Student: I want to learn what makes a nanobody better against one target, the Tm-1-like ATP-binding domain-containing protein from Bacillota. The sequence here may be just one domain of it. These are the two starting chains, each numbered straight through from its first residue.
Target: MKTVAIAGPFDTKGTEYLYAKELIESLELNAYTIHTGVSKSTFKPDISNEEVVKAAGRSMKVLAQEKNLELTTEVLSKGMENLIPKLYEEGKFNGIIFSSILLAVV
Starting nanobody: EVQLVESGGGLVQPGGSLRLSCAASGFTSSFYSTAWFRQAPGKEREGVSGILGGKVFIYYADSVKGRFTISSDNAKNTVYLQMNSLRPEDTAVYYCARGGILMFDGTLLPLNVYWGKGTLVTVSS

This is the structural model for those sequences.
Amino acid sequence: MKTVAIAGPFDTKGTEYLYAKELIESLELNAYTIHTGVSKSTFKPDISNEEVVKAAGRSMKVLAQEKNLELTTEVLSKGMENLIPKLYEEGKFNGIIFSSILLAVV
Amino acid sequence: EVQLVESGGGLVQPGGSLRLSCAASGFTSSFYSTAWFRQAPGKEREGVSGILGGKVFIYYADSVKGRFTISSDNAKNTVYLQMNSLRPEDTAVYYCARGGILMFDGTLLPLNVYWGKGTLVTVSS
């Protein structure tokens, strides 16, 4: 049984990513969801944005107080650099979506 | 407007090298991922390599490991595929793509995918 990782901003594009999740499941695959947006996800992810920033040694509460989008985006990117290889080595996914804008293309 | 433009294909002898480029425009996402696929005559399109977030995760199909290297230049919004030790079986049209799913067995899943127009690589003596 194969699993596809979906990573992206589930706060601003939650509907699109939920559609991608359902489409993956309709292909008899599991979806593993990783929220990389700055705000609260619109559906429950497998990995929250708090877990992503924690993988970079930071806190989402502190980042939100500073209201620095550039820094928060940088911390999310660094968190993903640390987290994704671990999840792959743990066997959490067997494929990935190659764009955070996949569902914005209609 | 989103565009992907491949370049760098051509005719090369076995054992030779080529560097493909995929220049992207119109993308505003914080996390860019790009995959290279290829399609040989009479065969289905297959995944070759992918790069997530500039270097967060890099994948190579078994058939190209050790010979092909994917990299990115985020300042130029460009992804490269360095192809060394080329073989006749590498002959194909090479496409860069965003928005697809690459399974690690090379399977392309049916999702909305942005494709470039492709660049032909011919490896022939």
How does the starting design sit on the target?

Tutor: The model does not settle on a placement for it, so no starting contact can be trusted. What we do know is the binder's layout: three variable loops, with CDR1 around residues 27 to 34, CDR2 around 52 to 57 and a long CDR3 from about 98 to 109. Structures and binding effects alike are computed here, judged from how well a prediction model rates the interface; nothing is measured. Each candidate is compared with the incumbent, the best design so far.

Student: The first candidate is Phe57Tyr, in CDR2. It keeps the aromatic ring and adds a hydroxyl. What happens?

Tutor: It is predicted to impair binding, so the incumbent stays. Neither version has a placement firm enough to show contacts. The added polar group may be unwelcome in a greasy setting, but that is an inference from chemistry alone.

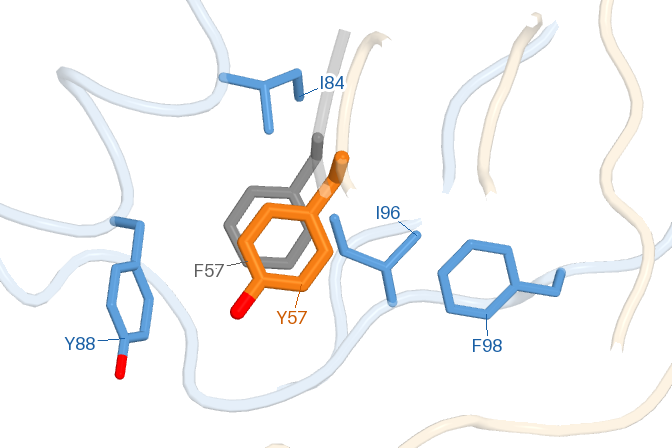
Phe57Tyr on the binder, old side chain in gray and new one in orange, with target residues Ile84, Tyr88, Ile96 and Phe98 in blue. Throughout, dashed lines are the polar contacts of just the one model drawn; the discussion ignores those that don't recur across predictions.

Student: Next is Phe104Pro, in the middle of CDR3. A large aromatic side chain gives way to a small, rigid ring.

Tutor: Predicted affinity falls, and the change is dropped. The pose is unsettled before and after, so contacts cannot say why. Losing the aromatic ring is one plausible reason.

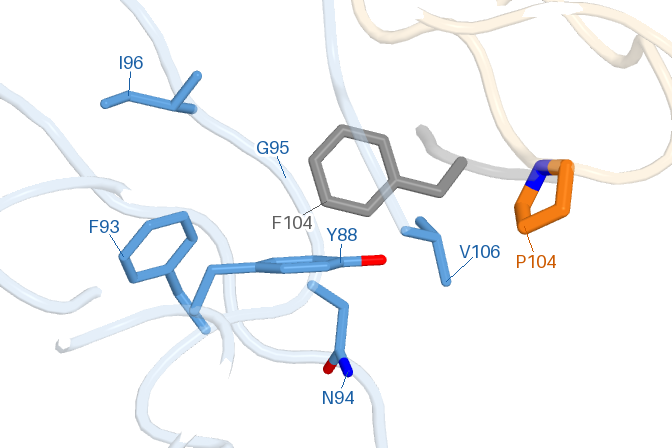
Phe104Pro on the binder, with target residues Tyr88, Phe93, Asn94, Gly95, Ile96 and Val106.

Student: Then two neighbours in CDR3 change together, Met103Leu/Phe104Ser. One swaps greasy for greasy; the other puts a small polar side chain where the phenylalanine was.

Tutor: The modelled interface deteriorates, and the incumbent is kept. Again there is no reliable placement to read. The loss of the aromatic ring at 104 could contribute, but with two changes made at once, neither can be given the blame.

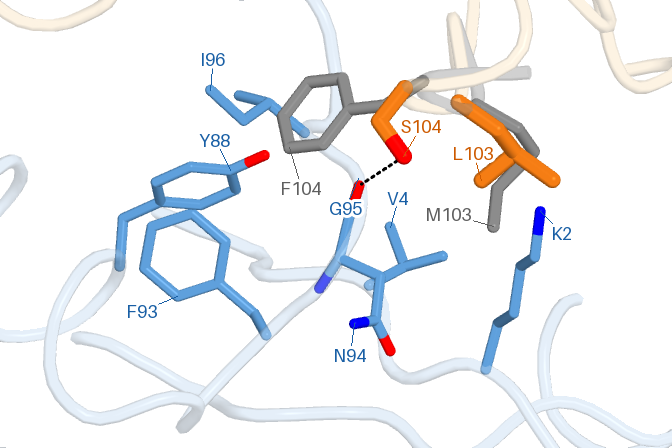
Met103Leu/Phe104Ser on the binder, with target residues Lys2, Val4, Tyr88, Phe93, Asn94, Gly95 and Ile96.

Student: What about Ile101Ser, also in CDR3? A branched, greasy side chain becomes a short polar one.

Tutor: It is predicted to be harmless, neither gaining nor losing anything clear, so Ile101 remains in the incumbent. The contacts are unresolved in both versions. Perhaps the greasy side chain at 101 does little for binding in this design.

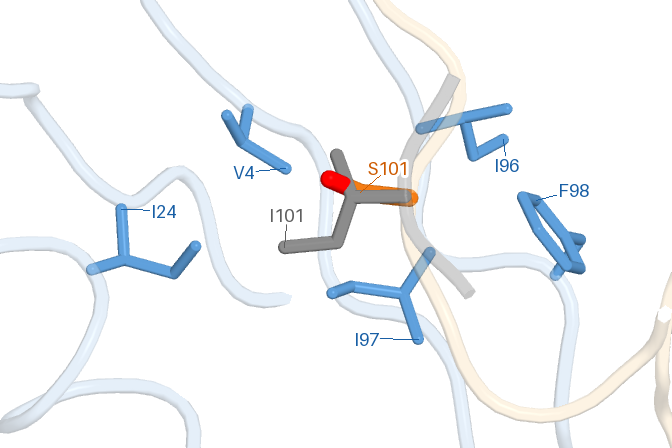
Ile101Ser on the binder, with target residues Val4, Ile24, Ile96, Ile97 and Phe98.

Student: Back to position 104 with Phe104Leu. This one stays greasy but gives up the ring.

Tutor: The predicted effect is negative, and phenylalanine stays. No dependable contacts exist for either side chain. Still, proline, serine and leucine have now all been tried here, and every candidate containing one of them does worse. What the three share is the lack of an aromatic ring, so the ring itself may matter, not just greasiness.

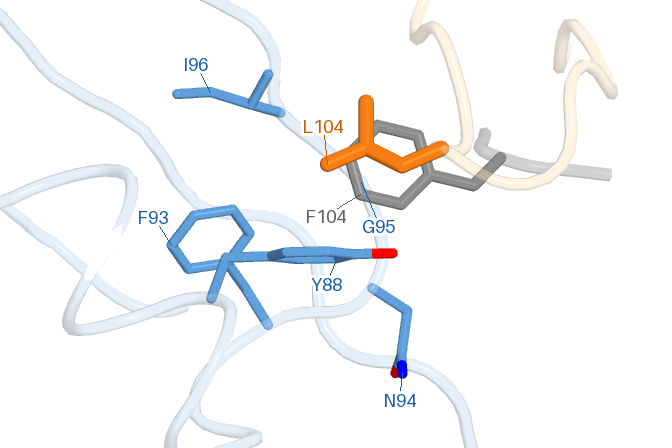
Phe104Leu on the binder, with target residues Tyr88, Phe93, Asn94, Gly95 and Ile96.

Student: Leu109Asp comes next, towards the end of CDR3. It trades a greasy side chain for a negatively charged one.

Tutor: This is predicted to be harmful, and Leu109 is retained. The model gives no firm contacts for leucine or aspartate. A charge where a greasy side chain used to be is a reasonable suspect, whether the trouble lies at the target or within the loop.

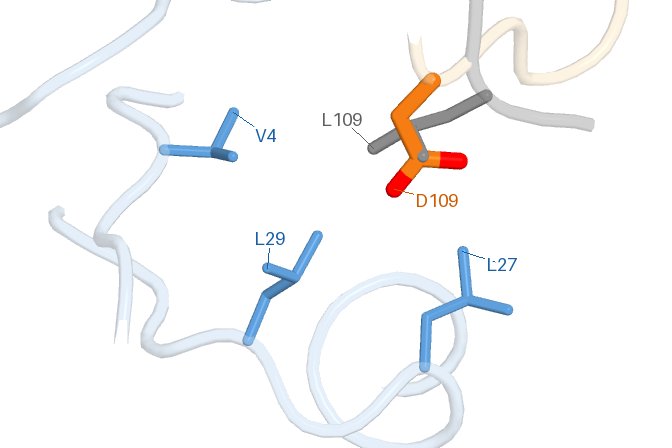
Leu109Asp on the binder, with target residues Val4, Leu27 and Leu29.

Student: In CDR2, Val56Lys replaces a compact, greasy side chain with a long, positively charged one. Does that help?

Tutor: No, predicted affinity drops, and the incumbent is unchanged. With no trustworthy pose on either side, the contacts leave this unexplained. The likeliest reading is that position 56 prefers something small and nonpolar to a charge.

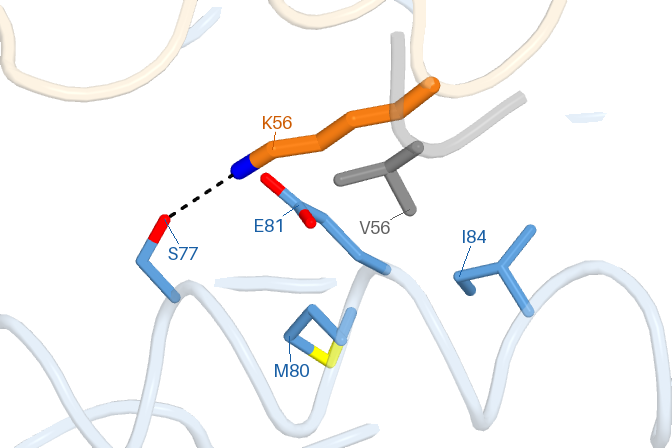
Val56Lys on the binder, with target residues Ser77, Met80, Glu81 and Ile84.

Student: The next candidate pairs two loops: Thr34Leu at the end of CDR1 and Phe57Met in CDR2. Both new side chains are greasy and flexible.

Tutor: Overall, the prediction barely moves, so Thr34Leu/Phe57Met is not carried forward. Here the model does show contacts: binder Met57 nestles against Ile84 and Tyr88 on a target helix, while Leu34 only grazes the target's Phe98. A nonpolar side chain at 57 suits those greasy neighbours, yet the pair brings no predicted gain, and the two effects cannot be separated.

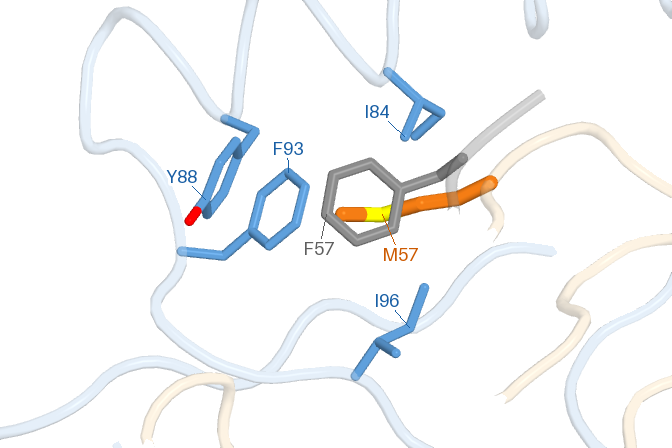
The Phe57Met half of Thr34Leu/Phe57Met on the binder, with target residues Ile84, Tyr88, Phe93 and Ile96.

Student: Ser29Ala, in CDR1, removes a single hydroxyl. How does it fare?

Tutor: It makes no real difference to predicted binding, and serine stays. Ala29 has no lasting contact with the target, and serine's role in the incumbent cannot be read. So small a trim may simply have little to disturb.

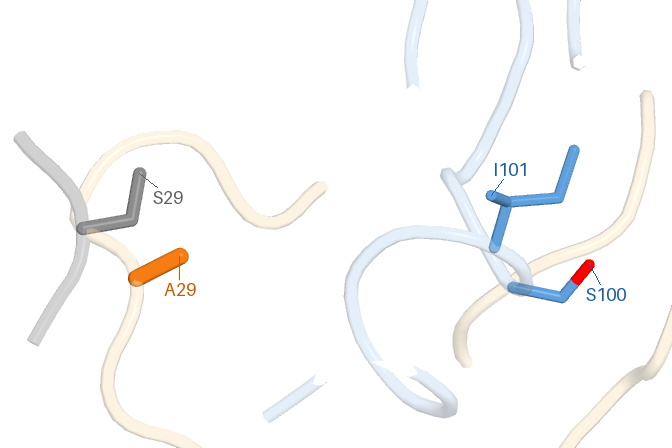
Ser29Ala on the binder, with target residues Ser100 and Ile101.

Student: Right beside it, Ser30Thr keeps the hydroxyl and adds a methyl group.

Tutor: This too is predicted to be neutral, and the incumbent stands. No contacts are resolved for either residue. The change in size and polarity is slight, which fits so quiet a result.

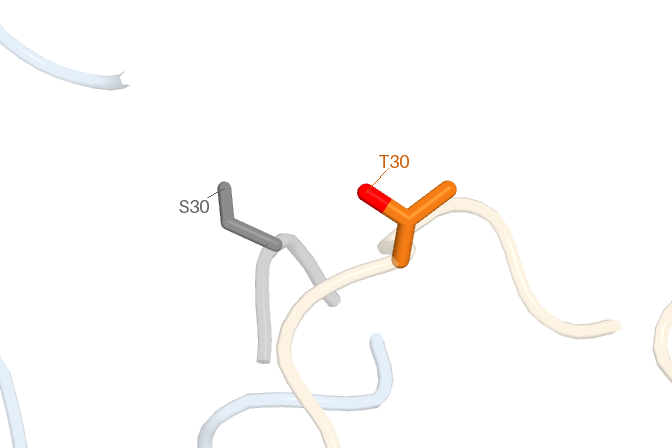
Ser30Thr on the binder, with the old binder laid onto the new pose and no target residue close enough to be drawn.

Student: Now Arg98Ile, at the start of CDR3. A long, positively charged side chain becomes a shorter, greasy one.

Tutor: It is predicted to improve binding, and Arg98Ile becomes part of the incumbent. Arginine has no readable contacts, and Ile98 makes only a glancing one with the target's Phe98. Removing a charge near a greasy aromatic residue may help, though so light a contact hardly accounts for the gain.

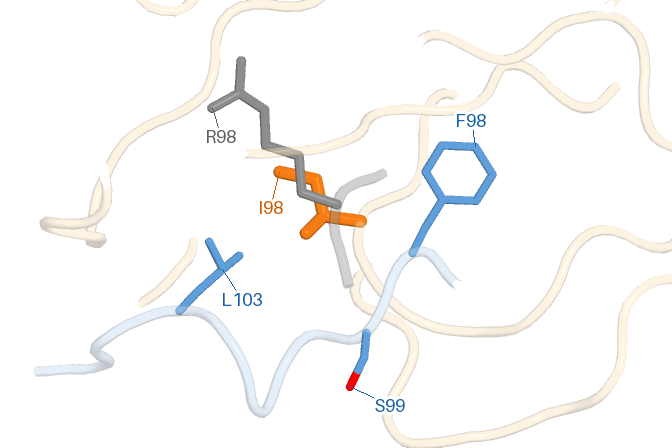
Arg98Ile on the binder, with target residues Phe98, Ser99 and Leu103.

Student: With Ile98 in place, Ser33Leu in CDR1 swaps a small polar residue for a bulkier, greasy one.

Tutor: The modelled interface deteriorates, so Ser33 is kept. In the incumbent, Ser33 lies snugly against the target's Phe98; with leucine, the model loses its grip on the placement altogether. Leucine's extra bulk may not fit where serine does.

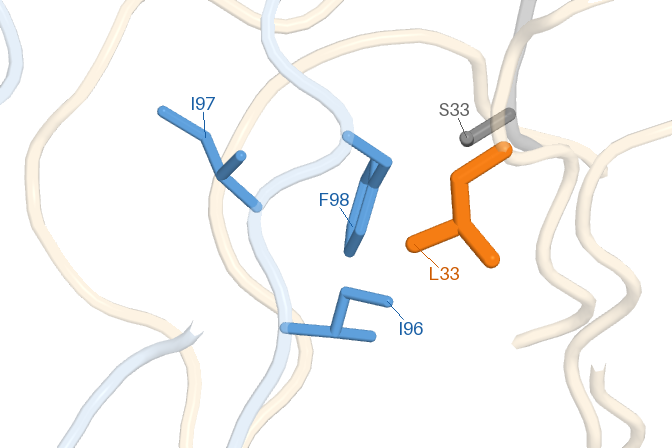
Ser33Leu on the binder, with target residues Ile96, Ile97 and Phe98.

Student: Gly100Glu is next, in CDR3. The smallest residue, with no side chain, becomes a long, negatively charged one.

Tutor: Predicted affinity rises by a large margin, and Glu100 joins Ile98 in the incumbent. The binder shifts on the target. Gly100 gives up a backbone hydrogen bond to the target's Phe98, and Glu100 itself only brushes Ser100. Contacts from Ser33 to Phe98, Phe57 to Ile84 and Ile101 to Val4 also go. In return, binder Phe27 meets Leu102, Leu52 covers Phe98, and the backbone of Met103 hydrogen-bonds to that of Ile96. The gain may therefore come from the new placement more than from glutamate's own touch.

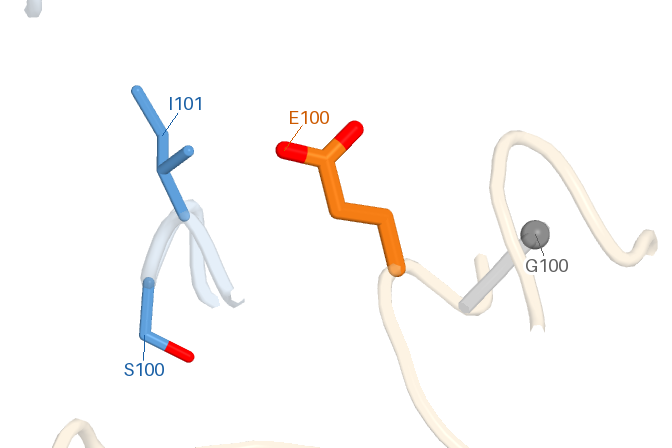
Gly100Glu on the binder, with the old binder laid onto the new pose and target residues Ser100 and Ile101.

Student: Further along CDR3, Thr107Arg puts a long, positively charged side chain in place of a small polar one.

Tutor: It is predicted to be harmless but no better, so threonine remains. Neither residue holds a lasting contact with the target. That suggests position 107 lies outside the working interface, where even a large change counts for little.

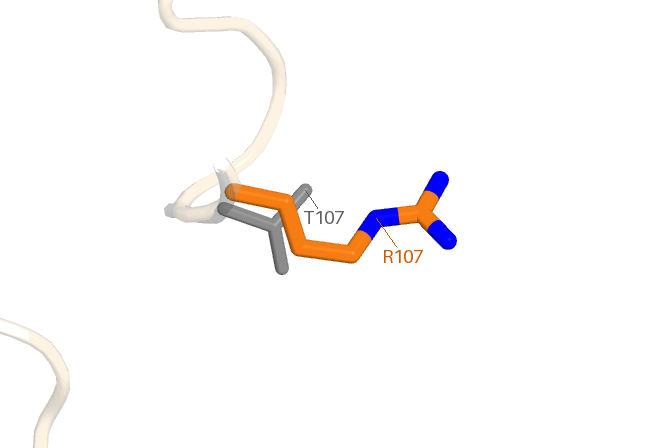
Thr107Arg on the binder, with no target residue close enough to be drawn.

Student: Then comes another pair, Gly53Trp/Asp105Gln. CDR2 gains a large aromatic side chain where it had none, and CDR3 swaps a negative charge for a neutral, polar group.

Tutor: The predicted effect is strongly positive, and both changes enter the incumbent. Gly53 had only skimmed the target's Phe98. Trp53 packs against Ala7, Ile96, Phe98 and Leu102, and its side chain hydrogen-bonds to the backbone of Ser99. Asp105 loses its salt bridge with Lys2, but Gln105 keeps the backbone hydrogen bond with Asn94. The pose shifts again: Phe31 reaches Leu102 and Leu103, Phe57 gains Pro85 but leaves Ile96, and Phe27 lets go of Leu102. The broad greasy contact of tryptophan is a likely contributor, but no candidate tests either change alone.

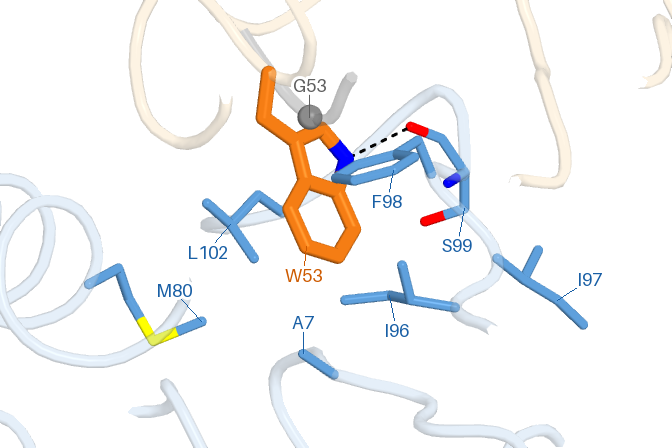
The Gly53Trp half of Gly53Trp/Asp105Gln on the binder, with target residues Ala7, Met80, Ile96, Ile97, Phe98, Ser99 and Leu102.

Student: And Met103Phe, in CDR3? A flexible, greasy side chain becomes a rigid aromatic one.

Tutor: It is predicted to be very harmful, and Met103 stays. In the incumbent, Met103 packs against Tyr88 and Ile96 and shares a backbone hydrogen bond with Ile96. With phenylalanine, the confident placement disappears. The rigid ring may not fit the space that flexible methionine fills.

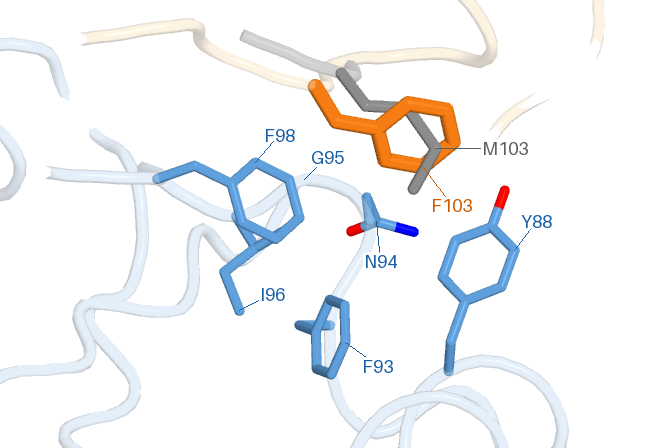
Met103Phe on the binder, with target residues Tyr88, Phe93, Asn94, Gly95, Ile96 and Phe98.

Student: So which design comes out on top?

Tutor: The incumbent carrying Arg98Ile, Gly100Glu and Gly53Trp/Asp105Gln. Its predicted binding is far better than the starting design's, and its modelled placement is now confident.
Final nanobody: EVQLVESGGGLVQPGGSLRLSCAASGFTSSFYSTAWFRQAPGKEREGVSGILWGKVFIYYADSVKGRFTISSDNAKNTVYLQMNSLRPEDTAVYYCAIGEILMFQGTLLPLNVYWGKGTLVTVSS

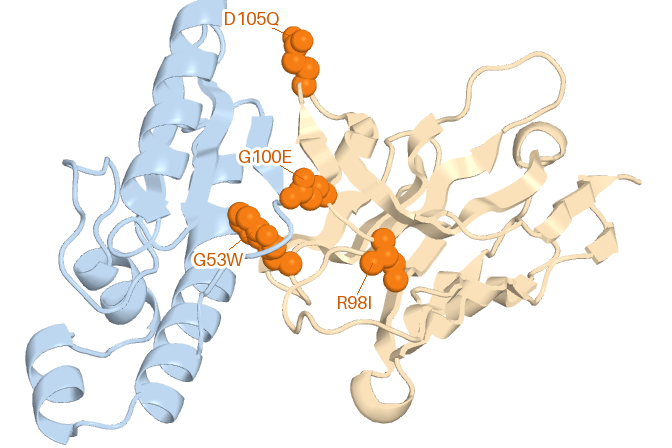
The whole final complex, target in pale blue and binder in pale orange, with the changed side chains as orange spheres.

Student: What does this target want from a binder?

Tutor: The predictions favor greasy side chains over its greasy patch, with polar partners at the edge. In CDR2, Trp53 and Leu52 cover the target's Phe98, while Val56 and Phe57 line the helix around Ile84, Pro85 and Tyr88. Keep 56 compact and uncharged, since lysine is predicted to hurt. At 57, keep phenylalanine: tyrosine does worse, and methionine, tested only in a pair, is no better.

In CDR3, the backbones of Ile101, Met103 and Gln105 hydrogen-bond to those of target Phe98, Ile96 and Asn94. That may be why serine is tolerated at 101. Position 103 favors flexible methionine over phenylalanine, and 104 favors an aromatic ring, which lies against Lys2 and Val4. Glu100 now hydrogen-bonds with Ser100, so a polar side chain suits that spot.

In CDR1, Phe31 packs on Ser77, Leu102 and Leu103. Ser29 hydrogen-bonds to the backbone of Ser100, though alanine there looked harmless in the starting design. Avoid leucine at 33 and aspartate at 109, and prefer isoleucine to arginine at 98. Two cautions remain: the credit for Trp53 is shared with Gln105, and the early candidates were judged without a settled pose, so their lessons are weaker.